User: The target is an iron-containing redox enzyme family protein from a Planctomycetota bacterium.

Target sequence: MGVTASQIYNRSELTNADTILNQHFLKTLEDEARRHEVFDHPFLIRLSKGVFSEKGVRFAFIQFSKHVRIFTSCLSHLIGMAPDIRDRVVLFDNLNEELGGGQLSHSHYMLYLRMMGSMGISNEEIERTPMLTSMELLNDGLRQAVQRSFTSGLSWLGIGGELTIPNNFPYLAQGLRRTFAQLDMGFFEHHGEVDQGHSDDSNLLLAMQIKEHADRTLIRSEVLKSLFLRAAVWKEIDENAARM

Starting nanobody, numbered sequentially: QVQLVESGGGLVQAGGSLRLSCAASGRTLSTYTMGWFRQAQGKEREFVATIRAKSGSTYYTNSVKGRFTISRDDATNTVYLQMNSLKPEDTAIYYCAAGRQPATVRGFDPDLAEYWGQGTQVTVSS

Structure prediction before any mutation:
Amino acid sequence: MGVTASQIYNRSELTNADTILNQHFLKTLEDEARRHEVFDHPFLIRLSKGVFSEKGVRFAFIQFSKHVRIFTSCLSHLIGMAPDIRDRVVLFDNLNEELGGGQLSHSHYMLYLRMMGSMGISNEEIERTPMLTSMELLNDGLRQAVQRSFTSGLSWLGIGGELTIPNNFPYLAQGLRRTFAQLDMGFFEHHGEVDQGHSDDSNLLLAMQIKEHADRTLIRSEVLKSLFLRAAVWKEIDENAARM
Amino acid sequence: QVQLVESGGGLVQAGGSLRLSCAASGRTLSTYTMGWFRQAQGKEREFVATIRAKSGSTYYTNSVKGRFTISRDDATNTVYLQMNSLKPEDTAIYYCAAGRQPATVRGFDPDLAEYWGQGTQVTVSS
């Protein structure tokens, strides 16, 4: 069931003057976020050009798996924090898609693991490879944000997170294509325009949470924290992959 | 096996028109950004036009704006370049490309192209 935020909120709520102004604020924040280095990070660009060794690329994707692994648990917790049943319905649609619509083999994490297996990387190898410090900080920050409040968690997962996916994934996919002759690319074939739709829903749900100016300040701060840590992850991955 | 095949090139008088086609086989390219590039003899390959997948947003190099129109037909897995008001400087081999492109790119990064066509010659005589 594909339920969007614009479909589930009534027209008087959607056309409320404060809601429209809040959506304008969030659109402006999106434009600011898209100029952040994380969207076209030097690591991603170099990866897409084939700069790294096979060992370096394997390491990078093991590290990225550590974030992919926790996404659905963080989204589940966010749903539990939602103040309105309508917010839960919208976010459940996202979670259901991430979990493969109830088909485990189609869940995004299982697609990722299948891709890793086609690279010759076992689950055991992923488990025994320690997280980089920046990855630990990003994952801990996201977990804390979803526990802190619905607004904070949604800021990290939406503009501070999912907004980057349509920009980052082309680089990641090309890096794999240039490095390995034949891979299971189902993970990347599933992503793209669908992920953009979830970001749009996050914005409308955030707009409903803004009651005063301090909420805008909080949302901006949370978005920037998430983007900063994501950029730090790419930077630390780059430094380590380059030595491999 | 994915193949991109360009057609519709040829010799045309200045001021004339041509429509290039790029037919894809082996995979549906509806989720791919499509682009046209050209390379004149002795010059570097240059970006001409691009059309994004779902949004259908288009971008053009400045020298062709208002004269060239890119379009796509996902039902037939084909992309087109309508070239009007052709000039001798439009003479080049025209290449079709397909690839995933970052959402913020206003064009087509050839380093992110996954597939290229073989090219079709366009010659504009004075």

Reply: Every structure and binding outcome here is a computed prediction, not a measurement.

User: Binder Glu114, in CDR3, forms a salt bridge and a backbone hydrogen bond with target Arg177. What does E114W do?

Reply: The mutant is predicted to bind better and becomes the parent sequence. Trp114 keeps the backbone bond and lies against target Ala173, Arg177 and Met185. Covering this largely nonpolar patch probably outweighs the lost salt bridge.

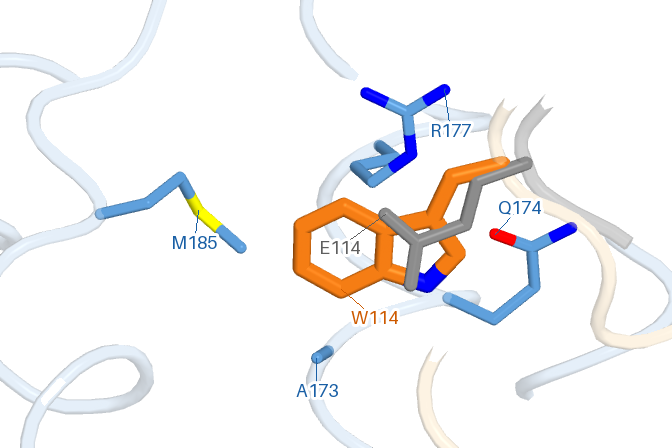
E114W beside target Ala173, Gln174, Arg177 and Met185, with the old side chain gray, the new one orange and target residues blue. Throughout, dashed lines are the polar contacts of just the one model drawn; only those that persist from model to model count as bonds in the text.

User: What about G107R, at a CDR3 glycine with no lasting target contact?

Reply: Predicted binding is about the same, so the parent stays. Arg107 finds no partner either, though binder Thr31 now meets target Gly192.

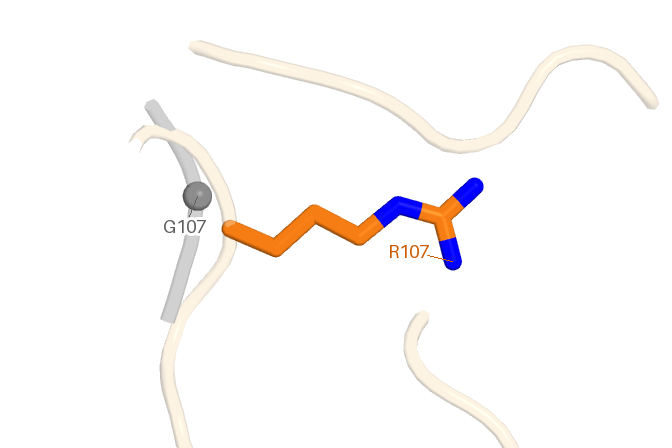
G107R, with no target residue near enough to draw.

User: Binder Ala103 rests on target Pro166, and its backbone hydrogen-bonds to Pro166 and Asn167. How does A103P fare?

Reply: Affinity is expected to hold steady, and the parent is unchanged. Proline lacks a backbone NH, and both bonds disappear, but its ring fits against those same residues, perhaps compensating.

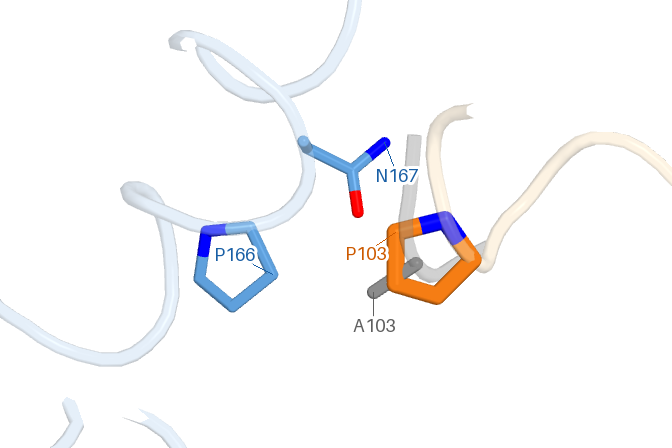
A103P with target Pro166 and Asn167.

User: And R100M+A103P? Binder Arg100 touches target Pro170 and hydrogen-bonds to the Phe188 backbone.

Reply: This pair is expected to enhance affinity and is carried forward. Met100 contacts target Phe169 and Pro170, while binder Leu112 gains Pro170 and Trp114 gains Glu189. Since A103P alone is neutral, methionine likely makes the difference by suiting this hydrophobic surface.

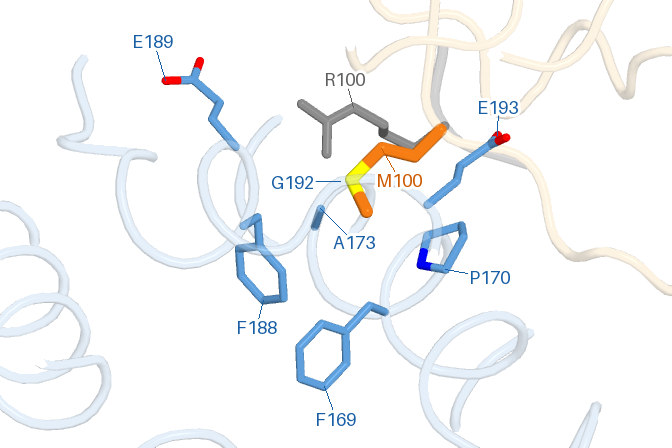
R100M near target Phe169, Pro170 and Phe188.

User: Binder Thr31, in CDR1, grazes target Glu189, Gly192 and Glu193. What happens with T31H?

Reply: No real change in binding is predicted, so threonine stays. His31 only brushes the two glutamates.

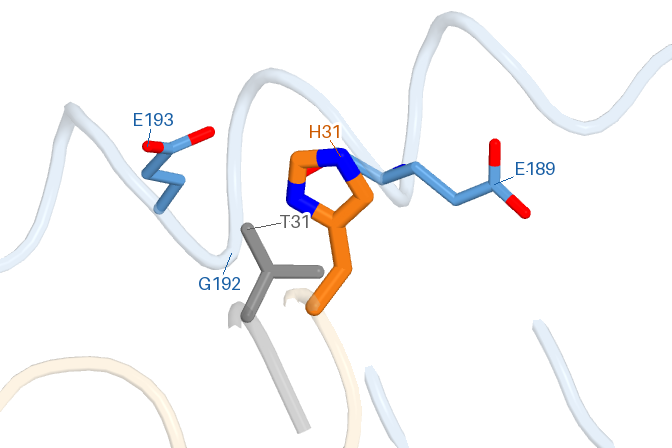
T31H near target Glu189, Gly192 and Glu193.

User: T31I+Y32N+M100I alters that threonine, the methionine on target Phe169 and Pro170, and binder Tyr32, which hydrogen-bonds to target Glu189. What results?

Reply: It is predicted to bind worse and is dropped. Ile31 and Asn32 make no steady contact, and Ile100 loses Phe169. Binder Thr33 and Arg52 also release target Glu193. Any of these losses could contribute.

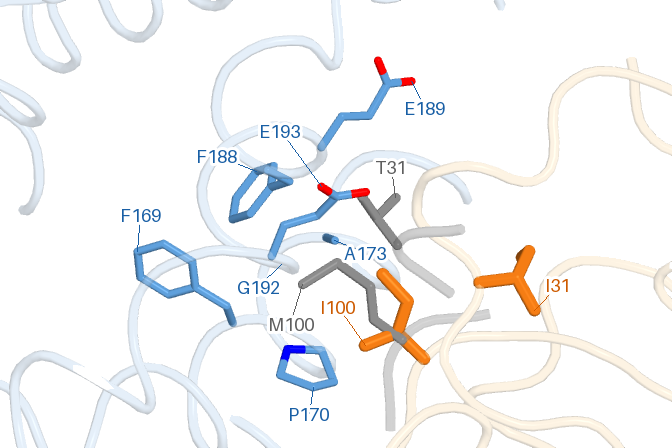
M100I and T31I near target Phe169, Pro170, Glu189 and Glu193.

User: What of Q101N+P103A+V105I? Binder Gln101 makes a backbone hydrogen bond to target Glu193, Pro103 sits on Pro166 and Asn167, and Val105 has no steady partner.

Reply: Reduced affinity is expected, so the parent stands. Asn101 loses the bond, Ala103 trades its packing for a backbone bond to Asn167, and Ile105 stays unengaged. Binder Met100 also leaves target Phe169, suggesting that CDR3 sits less snugly.

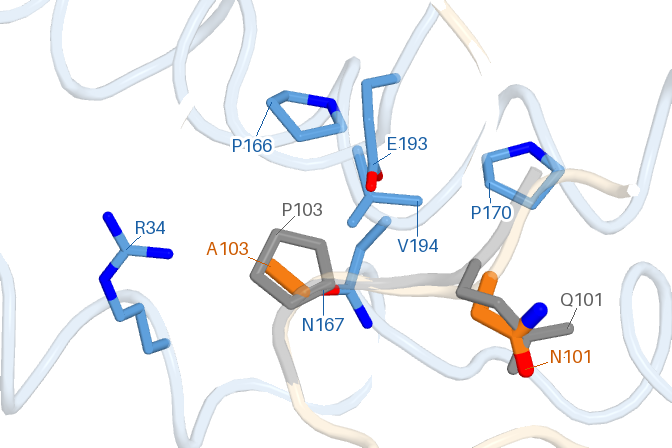
P103A and Q101N near target Pro166, Asn167 and Glu193.

User: Binder Pro102 contacts target Asn167, Pro170 and Tyr171, while Leu112 contacts Pro170, Tyr171 and Gln174. How does T31A+P102Q+L112M compare?

Reply: It is predicted to bind about as well and is not adopted. Gln102 and Met112 preserve those contacts, Gln102 bonds to the target's Asn167 backbone, and Ala31 meets Glu189. Losses elsewhere, including binder Asp111's salt bridge to target Lys49, may offset the gains.

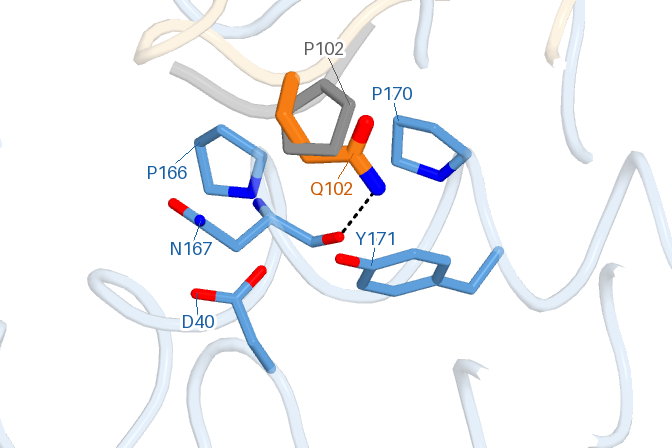
P102Q with target Asn167, Pro170 and Tyr171.

User: M100N+P103A+T104G replaces two packing residues and binder Thr104, which hydrogen-bonds to target Asn167. What is predicted?

Reply: The mutant is predicted to bind far worse and is discarded. Asn100 exchanges target Phe169 for Gly192 and Glu193, Gly104 loses contact, and binder Trp114 leaves Met185. Ala103 regains its backbone bonds, so lost hydrophobic contact and a floppier loop are plausible causes.

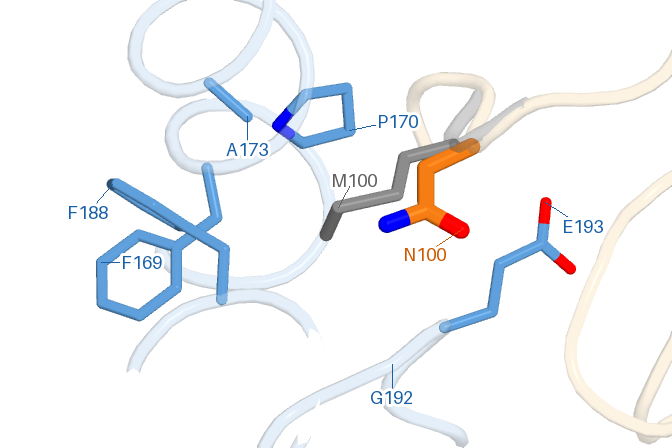
M100N near target Phe169, Pro170, Gly192 and Erroneous-free Glu193.

User: Binder Pro102 and Leu112 share target Pro170 and Tyr171. What does P102E+L112F do?

Reply: It is expected to reduce affinity and is set aside. Glu102 retains only Pro170 and approaches target Asp40, where like charges probably repel. Phe112 adds target Ser48, but binder Asp111 loses its links to Lys49 and Arg178. Either substitution could be responsible.

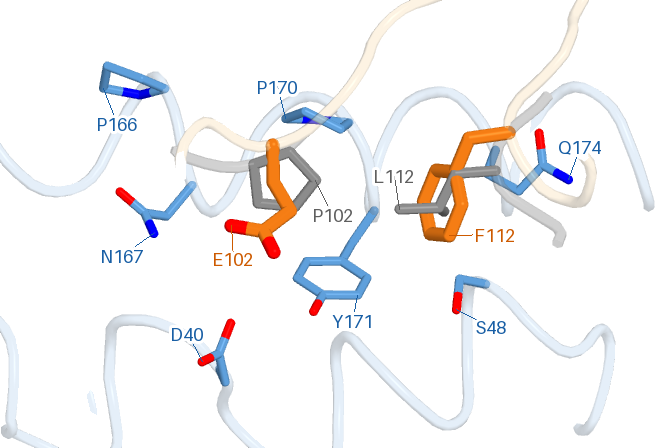
L112F and P102E near target Asp40, Ser48, Pro170 and Tyr171.

User: And T31I+V105H+G107R? Binder Thr31 skims the target around Glu189, while Val105 and Gly107 have no stable contacts.

Reply: This mutant is predicted to bind better and becomes the parent sequence. His105 hydrogen-bonds to target Asp40 and Tyr171, Ile31 rests on Glu189, and binder Thr104 picks up Arg34. Arg107 remains free. The histidine's bonds are a plausible explanation, though no mutant isolates them.

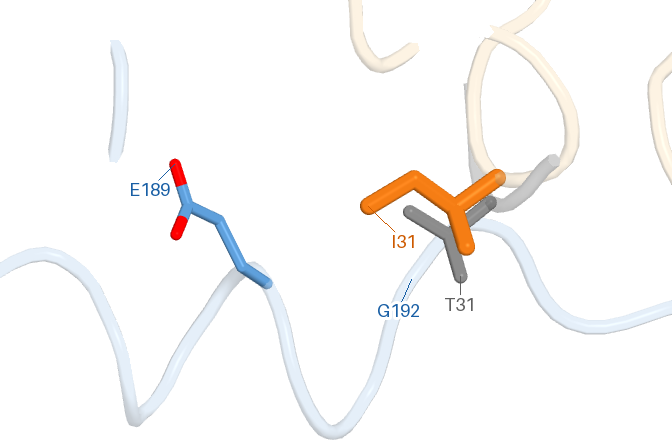
T31I with target Glu189 and Gly192.

User: In CDR2, binder Arg52 forms a salt bridge with target Glu193, and Ala53 bonds to it through the backbone. Gln101 now just grazes the target. How does R52E+A53V+Q101F fare?

Reply: A large reduction in affinity is expected, so it is dropped. Glu52, Val53 and binder Thr33 all lose Glu193, while Phe101 makes only glancing contact. Reversing the charge beside a target glutamate probably helps dismantle this network.

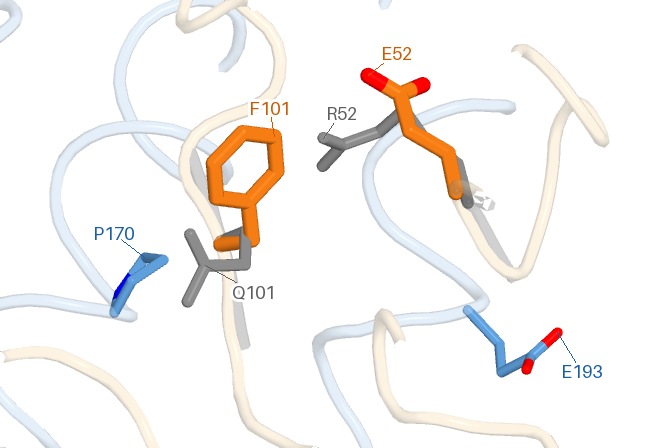
Q101F and R52E with target Pro170 and Glu193.

User: What about S55T+L112T+Y115F? Binder Ser55 and Tyr115 brush target Asp195 and Arg177, respectively, and Leu112 covers Pro170, Tyr171 and Gln174.

Reply: It is predicted to bind much worse, leaving the parent in place. Thr55 and Phe115 lose contact, and Thr112 keeps only Gln174. Threonine is probably too short and polar to cover the target's two rings, although the other substitutions may contribute.

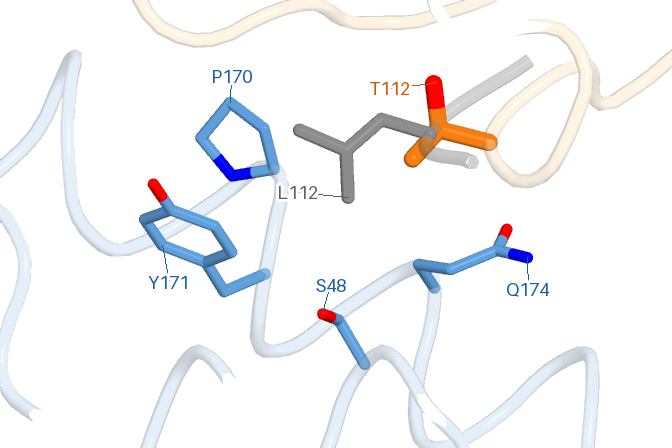
L112T near target Pro170, Tyr171 and Gln174.

User: What does L112F alone do at that same leucine?

Reply: It is expected to reduce affinity, so leucine stays. Phe112 keeps leucine's partners and adds target Ser48, but binder Pro102 loses Asn167, and Thr104 loses Arg34 and its hydrogen bond to Asn167. Despite gains elsewhere, the bulky ring may displace this stretch of CDR3.

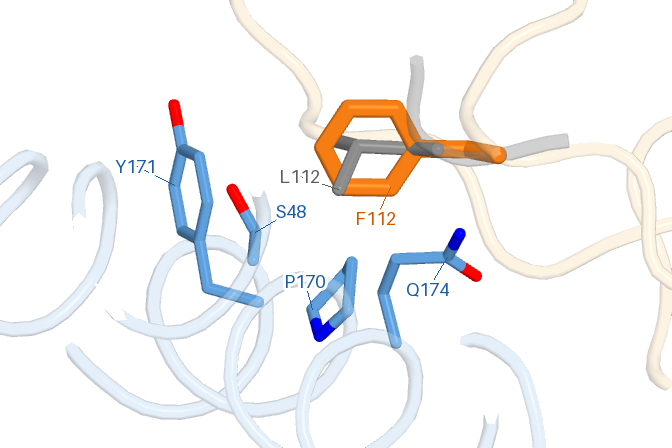
L112F with target Ser48, Pro170, Tyr171 and Gln174.

User: Binder Tyr32 now only skims target Glu189 and Glu193, Ala53 has its backbone bond to Glu193, and Arg106 has no steady partner. What follows from Y32F+A53S+R106P?

Reply: Enhanced affinity is expected, and all three are carried forward. Ser53 adds a side-chain hydrogen bond to Glu193, though binder His105 loses its bond to target Tyr171. Phe32 hardly engages, and Pro106 makes no contact but might stiffen CDR3. Their individual effects are unresolved.

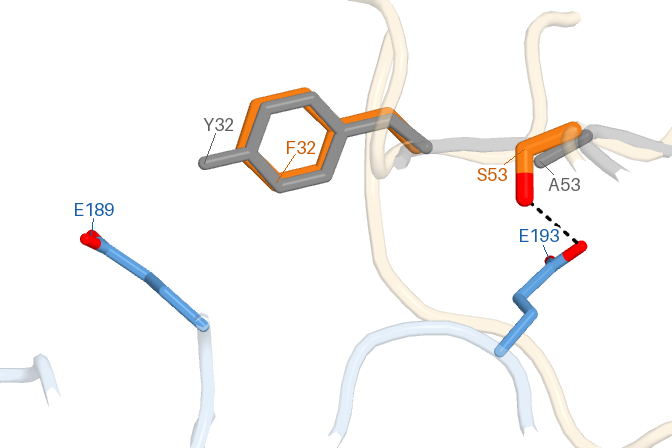
A53S and Y32F near target Glu189 and Glu193.

User: Binder Arg27 pairs with target Glu189, and Thr104 touches Arg34 and hydrogen-bonds to Asn167. How does R27K+T104I compare?

Reply: Predicted binding is essentially unchanged, and the parent stays. Lys27 preserves the salt bridge. Ile104 adds target Phe39 and bonds to Asn167 through its backbone, perhaps making up for the missing hydroxyl.

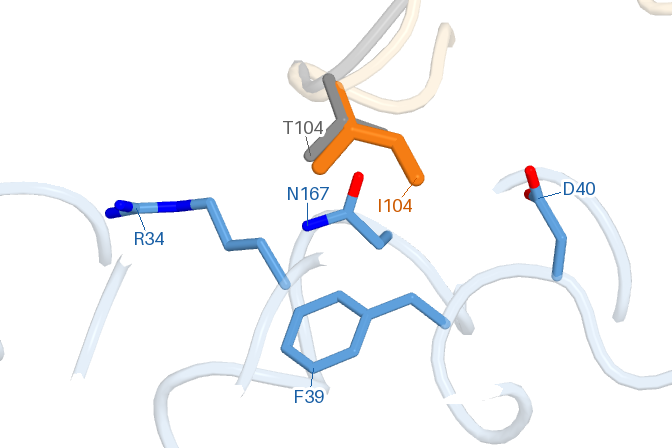
T104I with target Arg34, Phe39 and Asn167.

User: R27W+S53L+T104H changes those two positions and the serine bonded to target Glu193. What happens?

Reply: The mutant is predicted to bind worse and is not kept. Trp27 and Leu53 lose contact, and binder Thr33 and Arg52 release Glu193. His104 bonds to target Asp40 and Asn167 but leaves Arg34. Abandoning both target glutamates is the likely cost.

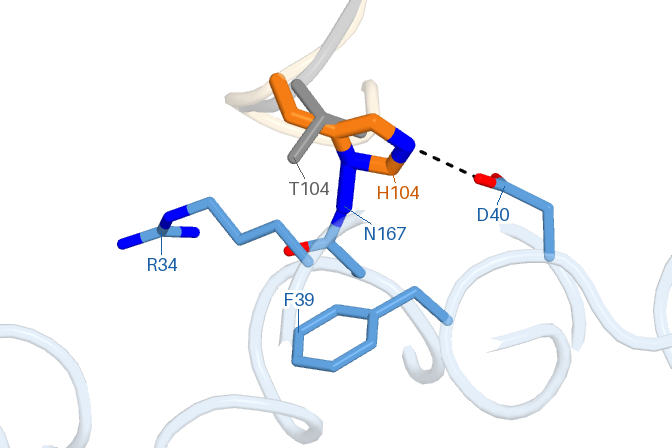
T104H near target Arg34, Asp40 and Asn167.

User: Which design is best overall?

Reply: The one carrying T31I+Y32F+A53S+R100M+A103P+V105H+R106P+G107R+E114W is predicted to bind far better than the starting nanobody, with a confidently modelled interface.

Its sequence: QVQLVESGGGLVQAGGSLRLSCAASGRTLSIFTMGWFRQAQGKEREFVATIRSKSGSTYYTNSVKGRFTISRDDATNTVYLQMNSLKPEDTAIYYCAAGMQPPTHPRFDPDLAWYWGQGTQVTVSS

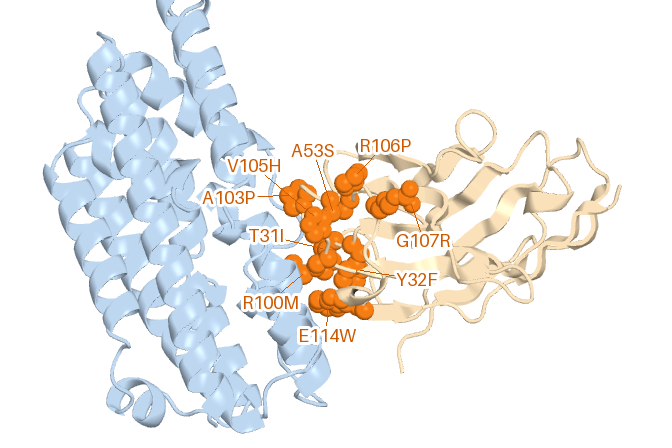
The final complex, with the target pale blue, the binder pale orange and the changed side chains as orange spheres.

User: What does this target want from a binder?

Reply: The predictions favor hydrophobic CDR3 side chains over the target's helical surface: Met100 on Phe169 and Pro170, prolines at 102 and 103 around Asn167, Leu112 on Pro170 and Tyr171, and Trp114 on Arg177 and Met185. Binder position 112 appears to need a medium-sized aliphatic side chain.

Around that core they favor polar partners: binder Thr33, Arg52 and Ser53 for target Glu193, a positive residue at 27 for Glu189, His105 for Asp40, and Asp111 for Lys49. Binder position 104 seems to accept threonine or isoleucine against target Arg34 and Asn167.

They disfavor phenylalanine at binder position 112. With less certainty, since these substitutions come in combinations, they also disfavor acids at 52 or 102, larger hydrophobic residues at 53, and short polar residues at 100 or 112.